# Antibody variants against a putative pyridoxamine 5'-phosphate oxidase domain

The target is an Anaeromyxobacter protein containing a putative pyridoxamine 5'-phosphate oxidase domain. The site consists of helical segments and an adjoining loop, and the binder is an antibody Fv.

Target sequence: MISHDLSAFLESGVSILLASRDARLVPDCVRAVGARVEAGGTELTVLVPEASAGRCPAALRESGRVAVMFSRPTDHHTIQVKGQVAALAPAAEAERPLVERYTCALARELALVGVPPRLTLRVDRWPCLAVRLRVDGLFVQTPGPGAGAPLGTAVPPERAP

Starting design: VH: QVQLVQSGAEVKKPGSSVKVSCKASGYSFSRAPMHWVRQAPGQGLEWMGEIYPLYDYRDYNQRFKGRVTITADESTSTAYMELSSLRSEDTAVYYCARDKGFNSWYIAIWGQGTLVTVSS VL: DIVMTQTPLSLSVTPGQPASISCRSSQSLLLLLGKTGLHWYLQKPGQSPQLLIYEVSNRASGVPDRFSGSGSGTDFTLKISRVEAEDVGVYYCMQSIELPDTFGQGTKLEIK

Co-folded model of the target and the binder:
């Protein structure tokens, strides 16, 4: 169950990477542009721009499994969420304000590490696919001791392209 | 219909400041950047800066850094450009201009212009 | 700053004849995802500038099809297939890929 404090982190201006979890293959990784913890804290909706989704939607349909990595750019605090695909559909217009709020938050965080806000704010992020997942694992991936603990994290690959 | 209506012409003395307003209508004011561009008499166009109200984001041409302030009032859908420490070289027509907004990177609509004359 | 260079700076054309204006940038105007940040504006006498062509070759709403744009990388062209009296004014190219946004010097088009 995703706590209130964890929800605030997942919904903040963090770097978001989403991948299909395939038992046979290394997952194809895409950047996401917002997340919402659903009521009850057992599901998560993640928004992926259609223009950059690549083959990820097909991989998600085939595997039914998803992993999402959330990393704060300023201190590398990192949470991994694992789960099963519950829904995959075009994001409704009502979701657009979420992407806009995320974009603003991300631009602020990236500015602290030297990225001019204009570069972040002008990137086309809409329309999106909405990936809803049922959460079955939560891991802390912040570098340091404690790997494998409850709320622990798998070490993510080096920033995958 | 998108409209940008600017405040009227001004005559200013060197060393003073001017604040030009640009009232917008016909679109979601916060979701499109507003640019300010000036044109000295007989000269070309010079970009001064922009504001993106949705994100409360401002950026300025380095040429004007420290003298130009761009603001917006979302409740009135009005953008403002203030230029301080005026010099005779600042005599120009000042335009507000709206970016297209969605997935766009170009100025699409221009205000009527505001003549600012700086004379001693 | 990206320098935008227009040629010619002045053009005198007999009505009904074609006109061509060149714009060259000091660096490539290609953006990510294949868009090119090059646009054309016309400022008619006594008026505000108005958008003619966006992203190299797309005509803005209401712009006659006698206007066309082309080019890539650093070299761009605006063409008018048959100049009319209403086309008189100053033409500007503009880049929008890097701050500050910059304009060419302008090309004044007059009727002979």
């Amino acid at each position: 169950m995703i706590s209130h404090d964890l929800s605030a982190f997942l919904e903040s201006g963090v770097s978001i990477l989403l991948a299909s979890r395939d038992a046979r293959l290394v997952p194809d990784c895409v950047r996401a542009v917002g997340a919402r913890v659903e009521a009850g804290g057992t599901e998560l909706t993640v928004l992926v721009p259609e223009a950059s989704a690549g083959r990820c939607p097909a991989a998600l349909r085939e595997s039914g499994r998803v992993a999402v990595m959330f990393s704060r750019p300023t201190d590398h605090h990192t949470i991994q969420v694992k789960g099963q695909v519950a829904a995959l559909a075009p994001a409704a217009e009502a979701e657009r304000p979420l992407v806009e709020r995320y974009t603003c938050a991300l631009a602020r965080e990236l500015a602290l590490v030297g990225v001019p806000p204009r570069l972040t704010l002008r990137v086309d992020r809409w329309p999106c696919l909405a990936v809803r997942l049922r959460v079955d694992g939560l891991f802390v991936q912040t570098p340091g001791p404690g790997a494998g603990a409850p709320l622990g994290t798998a070490v993510p690959p080096e920033r995958a392209p | 219909q998108v409209q940008l209506v600017q405040s009227g012409a001004e005559v200013k003395k060197p060393g003073s400041s001017v604040k030009v307003s640009c009232k917008a209508s016909g679109y979601s004011f916060s979701r499109a950047p507003m640019h300010w561009v000036r044109q000295a008499p007989g000269q070309g166009l010079e970009w001064m800066g922009e504001i993106y109200p949705l994100y409360d984001y401002r950026d300025y041409n380095q040429r004007f850094k420290g003298r130009v302030t761009i603001t917006a009032d979302e409740s009135t859908s009005t953008a403002y450009m203030e230029l301080s420490s005026l010099r005779s070289e600042d005599t120009a027509v000042y335009y507000c201009a709206r970016d297209k907004g969605f997935n766009s990177w170009y100025i699409a609509i221009w205000g009527q212009g505001t003549l600012v004359t700086v004379s001693s | 700053d990206i320098v935008m260079t227009q040629t010619p700076l002045s053009l005198s054309v007999t009505p009904g004849q074609p006109a061509s204006i060149s714009c060259r940038s000091s660096q490539s105007l290609l953006l990510l995802l294949g868009k090119t940040g090059l646009h054309w504006y016309l400022q008619k006498p006594g008026q505000s500038p108005q958008l003619l062509i966006y992203e190299v070759s797309n005509r803005a709403s209401g712009v006659p099809d006698r206007f066309s744009g082309s080019g890539s990388g650093t070299d761009f062209t605006l063409k008018i297939s048959r100049v009319e009296a209403e086309d008189v004014g100053v033409y500007y190219c503009m880049q929008s890929i890097e701050l500050p946004d910059t304009f060419g010097q302008g090309t004044k088009l007059e009727i002979k």

Binder residues carry the label VH (heavy chain) or VL (light chain), and unlabelled residues belong to the target. Numbering is sequential along each chain and follows no antibody scheme.

All structures here are predicted, and each outcome comes from comparing modelled interfaces, with nothing measured. Every round mutates the parent, meaning the best design so far.

## Round 1

Q: VH F102, in CDR-H3, only grazes R96. What does VH F102S do?

A: The modelled interface improves, and this variant becomes the parent. The serine hydrogen-bonds to D124 in the target's loop, while VH R31 gains contact with R96. A small hydrogen-bond donor probably suits the acidic D124 better than a bulky, underused ring does.

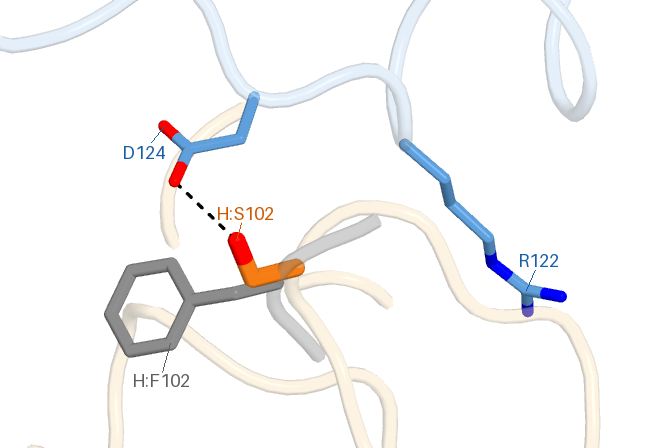
VH F102S near R122 and D124, with the old binder laid onto the new pose, the old side chain gray, the new one orange and target residues blue. The close-ups each come from a single predicted structure, whose polar contacts are dashed; a bond that most other predictions lack is treated as absent in the text.

## Round 2

Q: VL L31, in CDR-L1, has no lasting contact with the target. How does VL L31F fare?

A: It is expected to enhance affinity and is carried forward. The phenylalanine rests against L119, which neighboring VL L32 now touches too. The larger side chain seems to reach a hydrophobic spot that leucine misses.

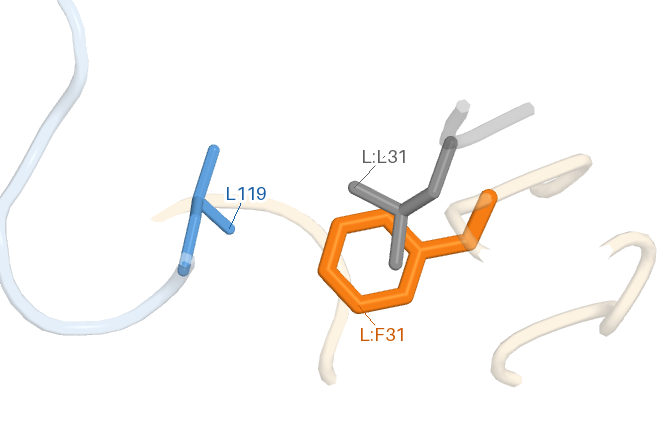
VL L31F beside L119.

## Round 3

Q: VH E50, in CDR-H2, forms salt bridges with R118 and R122, and VH S102 hydrogen-bonds to D124. What happens with VH E50Y plus VH S102Y?

A: The calculation strongly disfavors the pair, so the parent stays. The variant cannot be placed reliably, leaving its contacts unknown. Removing an acid from beside two arginines is plausibly costly, as is returning a ring to VH position 102, but the effects cannot be separated.

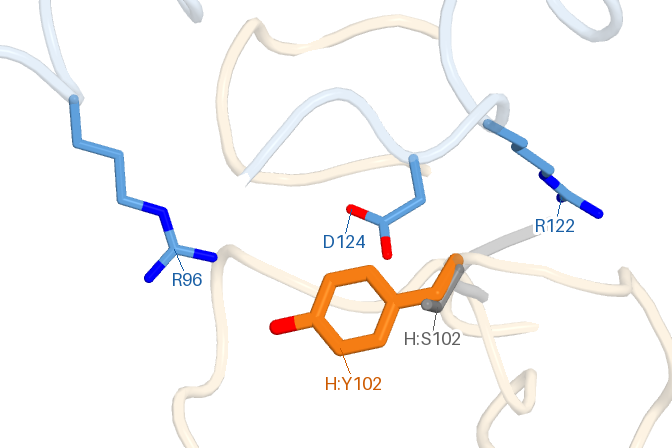
VH S102Y near R96, R122 and D124, with the variant laid onto the parent's pose.

## Round 4

Q: VH Y55, in CDR-H2, lies against E100, T103, C104 and L121, while VH E50 pairs with R118 and R122. What follows from VH E50D with VH Y55N?

A: This variant is expected to be a much weaker binder and is dropped. No dependable pose emerges. Aspartate keeps the charge but shortens the reach, and asparagine lacks tyrosine's broad surface, so either mutation could be responsible.

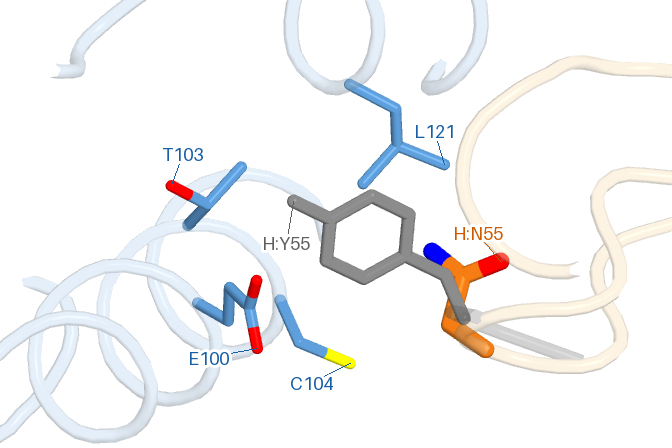
VH Y55N among E100, T103, C104 and L121, with the variant laid onto the parent's pose.

## Round 5

Q: VH P33, in CDR-H1, touches R122, and VH Y57, in CDR-H2, covers P117, R118 and L121. How do VH P33Q and VH Y57W fare together?

A: The modelled interface deteriorates sharply, and the parent stands. Glutamine hydrogen-bonds to R122, but VH Y52 loses contact with that arginine. Tryptophan keeps P117 and L121, leaves R118 and extends to C104 and R108. These contacts do not readily explain so large a decline.

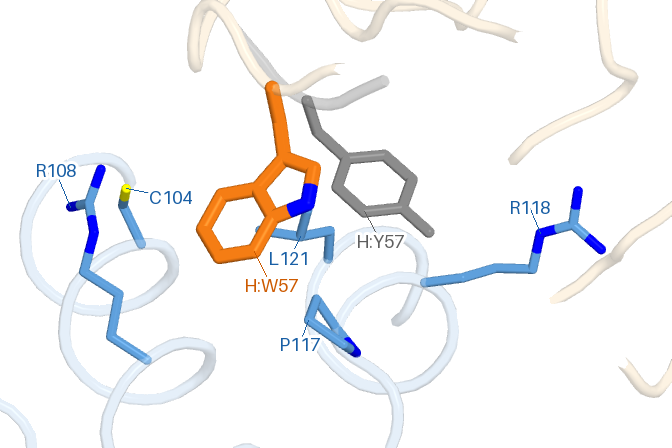
VH Y57W with C104, R108, P117, R118 and L121.

## Round 6

Q: VH S102 makes a hydrogen bond to D124. What is the effect of VH S102R?

A: Predicted affinity is essentially unchanged, so serine stays. Arginine forms a salt bridge with D124, and VH W105 gains a hydrogen bond to the backbone of R118. Either polar partner appears to satisfy D124, perhaps because the cost of ordering and desolvating arginine offsets its charge attraction.

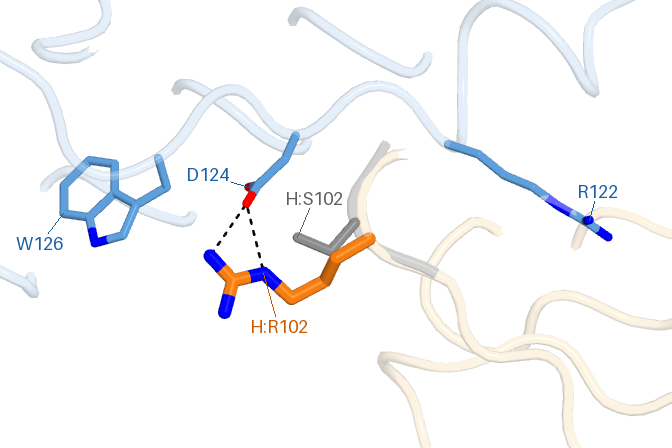
VH S102R near R122, D124 and W126.

## Round 7

Q: VH Y55 contacts E100, T103, C104 and L121, and VL L32 touches L119. What comes of VH Y55R with VL L32I?

A: The pair is expected to reduce affinity and is set aside. Isoleucine still touches L119. Arginine forms a salt bridge with E100 and a hydrogen bond to the L121 backbone, but gives up C104. Meanwhile VH R31 loses R96 and E100, and VH L54 loses E100. The new salt bridge may merely displace existing contacts, although the VL mutation could also contribute.

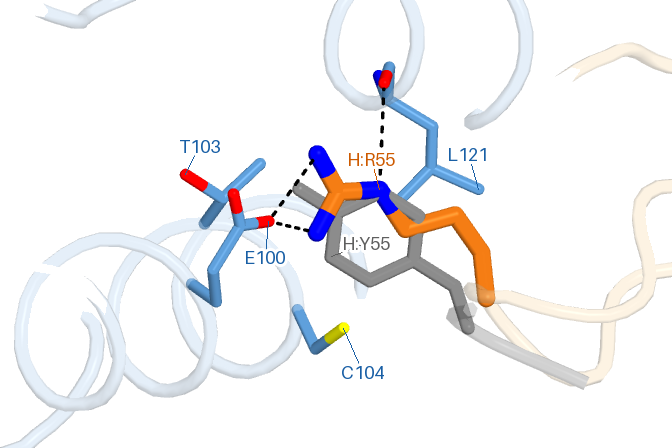
VH Y55R among E100, T103, C104 and L121.

## Round 8

Q: VH N103, in CDR-H3, touches V123 and D124, hydrogen-bonds to the D124 backbone and shares a main-chain hydrogen bond with R122. What does VH N103Y do?

A: It is disfavored by the calculation, and asparagine remains. Tyrosine holds no consistent contact with the target, and VL L32 loses L119. The ring is probably a poor fit where asparagine lies close along the loop's backbone.

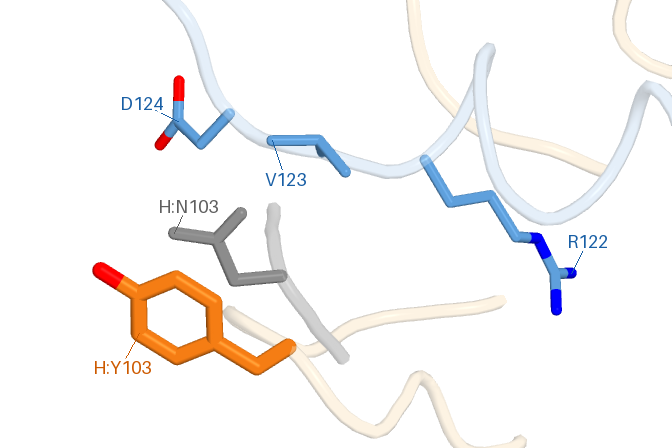
VH N103Y beside R122, V123 and D124.

## Round 9

Q: The ring of VH Y55 spans E100, T103, C104 and L121. How does VH Y55V fare on its own?

A: A much weaker binder is expected, so the parent is kept. The pose is too uncertain for contacts to be read. Valine is hydrophobic but short and branched, and likely cannot bridge the helical segments as tyrosine does.

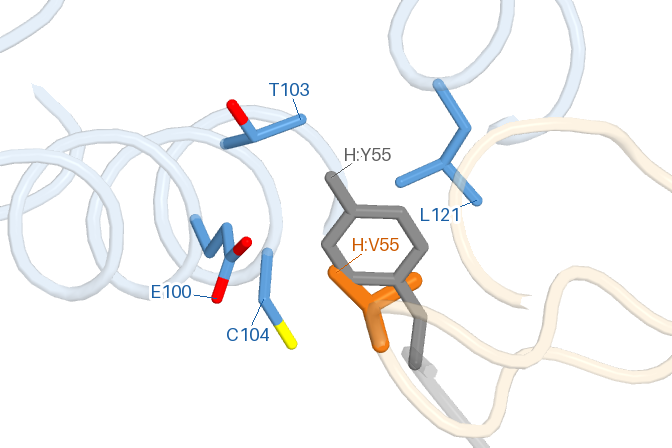
VH Y55V with E100, T103, C104 and L121.

## Round 10

Q: VL D101, in CDR-L3, forms a salt bridge with R118. What happens with VL D101E?

A: The modelled interface holds about level, and aspartate stays. Glutamate makes the same salt bridge, suggesting that this position can absorb extra length when the charge is preserved.

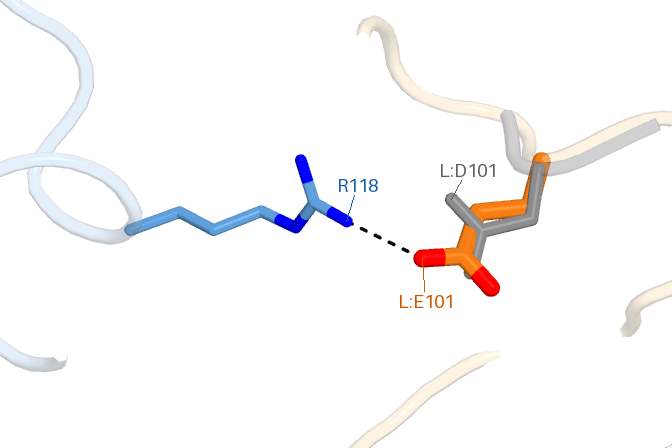
VL D101E beside R118.

## Round 11

Q: VL L33, in CDR-L1, has no persistent target contact, while VL L99, in CDR-L3, leans on R118. What do VL L33D and VL L99V do together?

A: The calculation favors the pair, which gives the new parent. Aspartate forms a salt bridge with R122, and valine still touches R118. R122 changes partners, gaining VL F31 and leaving VH P33, VH E50 and VH Y52, while VH W105 adds contact with L121. Giving R122 an acid of its own is a plausible reason for the gain, but neither mutation is tested alone.

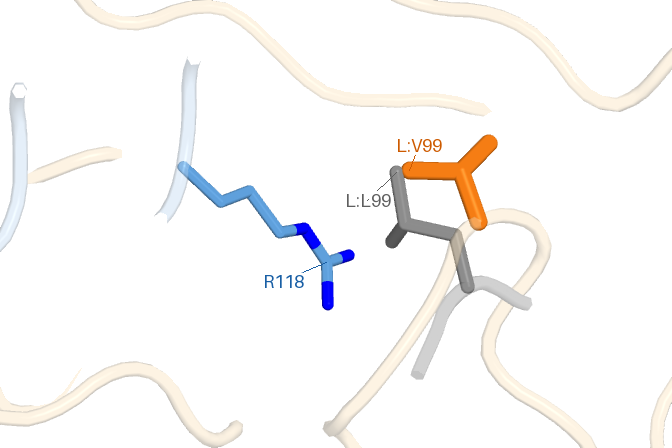
VL L99V beside R118.

## Round 12

Q: In this parent, VH Y55 still sits against E100, T103, C104 and L121. What is the effect of VH Y55E?

A: It is expected to reduce affinity greatly and is not kept. Glutamate retains C104 and pairs with R108, but leaves the other residues. The salt bridge from VH R31 to E100 disappears, as do the hydrogen bonds from VH S102 and VH N103 to D124. Loss of the ring, perhaps with repulsion from E100, seems to unsettle the wider interface.

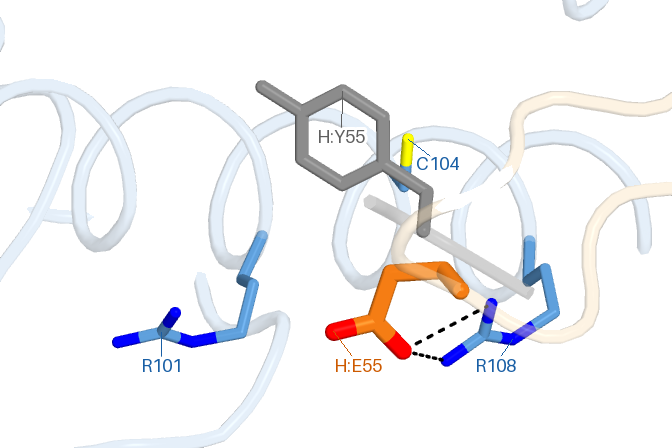
VH Y55E near R101, C104 and R108, with the old binder laid onto the new pose.

## Round 13

Q: VH Y57 now rests on P117 and L121. How does VH Y57L compare?

A: The modelled interface deteriorates, so tyrosine stays. Leucine only brushes L121, and VL V99 loses contact with R118. Hydrophobic character alone appears insufficient, and tyrosine's reach and flat shape probably matter.

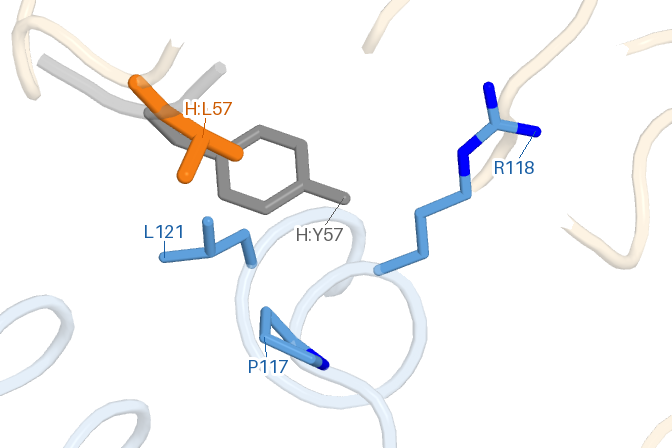
VH Y57L with P117, R118 and L121.

## Round 14

Q: VL D101 remains paired with R118. What follows from VL D101R?

A: The mutation is heavily disfavored by the calculation and is discarded. The new arginine finds no stable partner on the target. R118 also loses its salt bridge to VH E50, its contact with VH W105 and its hydrogen bond to the VL S96 backbone. Like-charge repulsion probably dislodges R118 from this network.

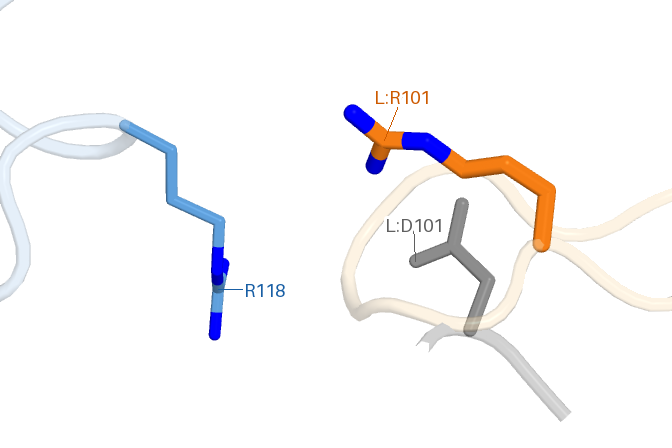
VL D101R beside R118.

## Round 15

Q: VH N103 touches D124 and hydrogen-bonds to the backbones of R122 and D124. What does VH N103A do?

A: The variant is expected to be a weaker binder, leaving the parent in place. Alanine keeps the main-chain bond to R122 and still touches D124, but loses the hydrogen bond to the D124 backbone. Tyrosine also lacks that bond, which suggests that asparagine's amide is the useful feature.

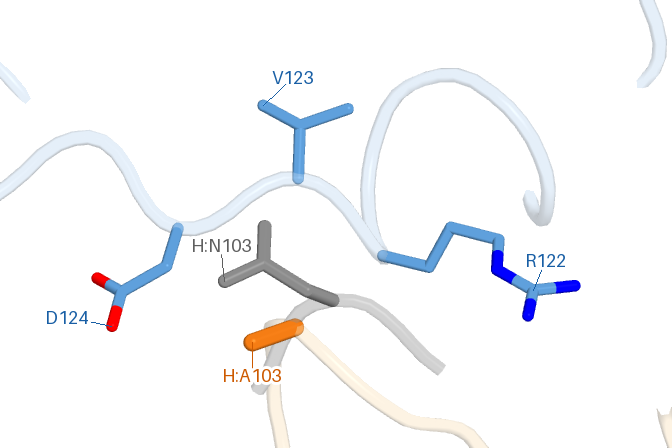
VH N103A beside R122, V123 and D124.

## Round 16

Q: VH L54, in CDR-H2, touches E100, and VH S102 hydrogen-bonds to D124. How do VH L54I and VH S102D fare?

A: Together they are expected to reduce affinity, and neither is adopted. Isoleucine still touches E100, but aspartate makes no lasting contact. VH N103 trades its hydrogen bonds with R122 and D124 for one to the L121 backbone. Repulsion between the new aspartate and D124 is a likely cause, though a cost from isoleucine cannot be excluded.

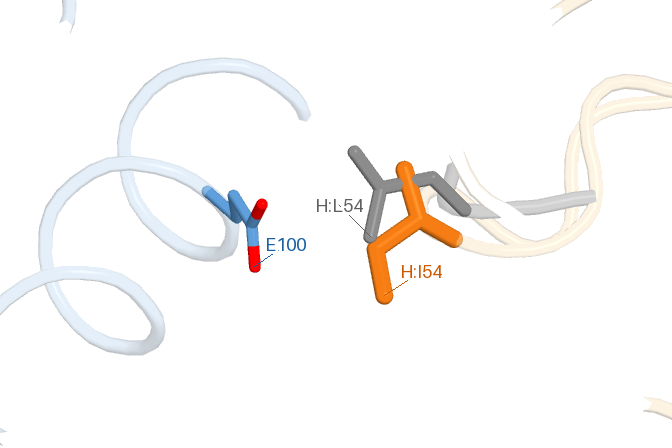
VH L54I beside E100.

## The best design

The best design is the variant from round 11, carrying VH F102S, VL L31F, VL L33D and VL L99V. It is expected to be a much stronger binder than the start, and its interface is predicted with moderate confidence.

Final sequence: VH: QVQLVQSGAEVKKPGSSVKVSCKASGYSFSRAPMHWVRQAPGQGLEWMGEIYPLYDYRDYNQRFKGRVTITADESTSTAYMELSSLRSEDTAVYYCARDKGSNSWYIAIWGQGTLVTVSS VL: DIVMTQTPLSLSVTPGQPASISCRSSQSLLFLDGKTGLHWYLQKPGQSPQLLIYEVSNRASGVPDRFSGSGSGTDFTLKISRVEAEDVGVYYCMQSIEVPDTFGQGTKLEIK

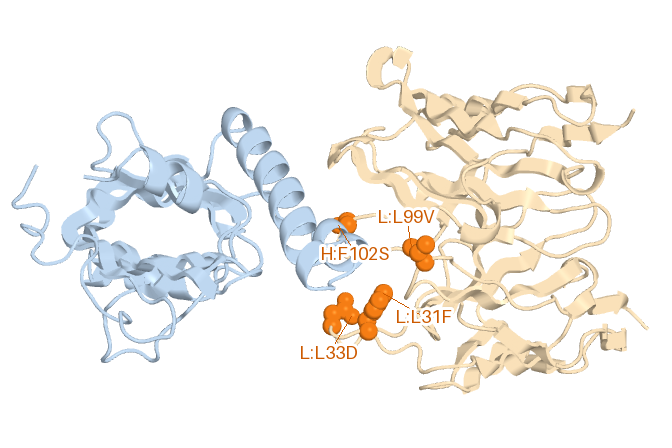
The whole final complex, with the target pale blue, the binder pale orange and the side chains that differ from the start as orange spheres.

## What this target wants from a binder

The predictions favor acids facing the target's central arginines: VH E50 and VL D101 at R118, and VL D33 at R122, although the last is tested only alongside VL L99V. Glutamate serves about as well as aspartate at VL position 101.

On the helices they favor aromatic rings, with VH Y55 spanning E100, T103, C104 and L121, VH Y57 on P117 and L121, and VL F31 on L119. VH W105 covers R118, L121 and R122 but is never varied. Along the loop they favor hydrogen-bond donors, namely serine or arginine at VH position 102 and asparagine at VH position 103.

The calculations argue most strongly against a positive charge at VL position 101 and against replacing VH Y55 with a small or acidic residue. They also disfavor leucine at VH position 57, loss of the VH N103 amide and, less certainly, an acid facing D124. A new salt bridge is not reliably favored when it comes at the expense of existing packing and hydrogen bonds.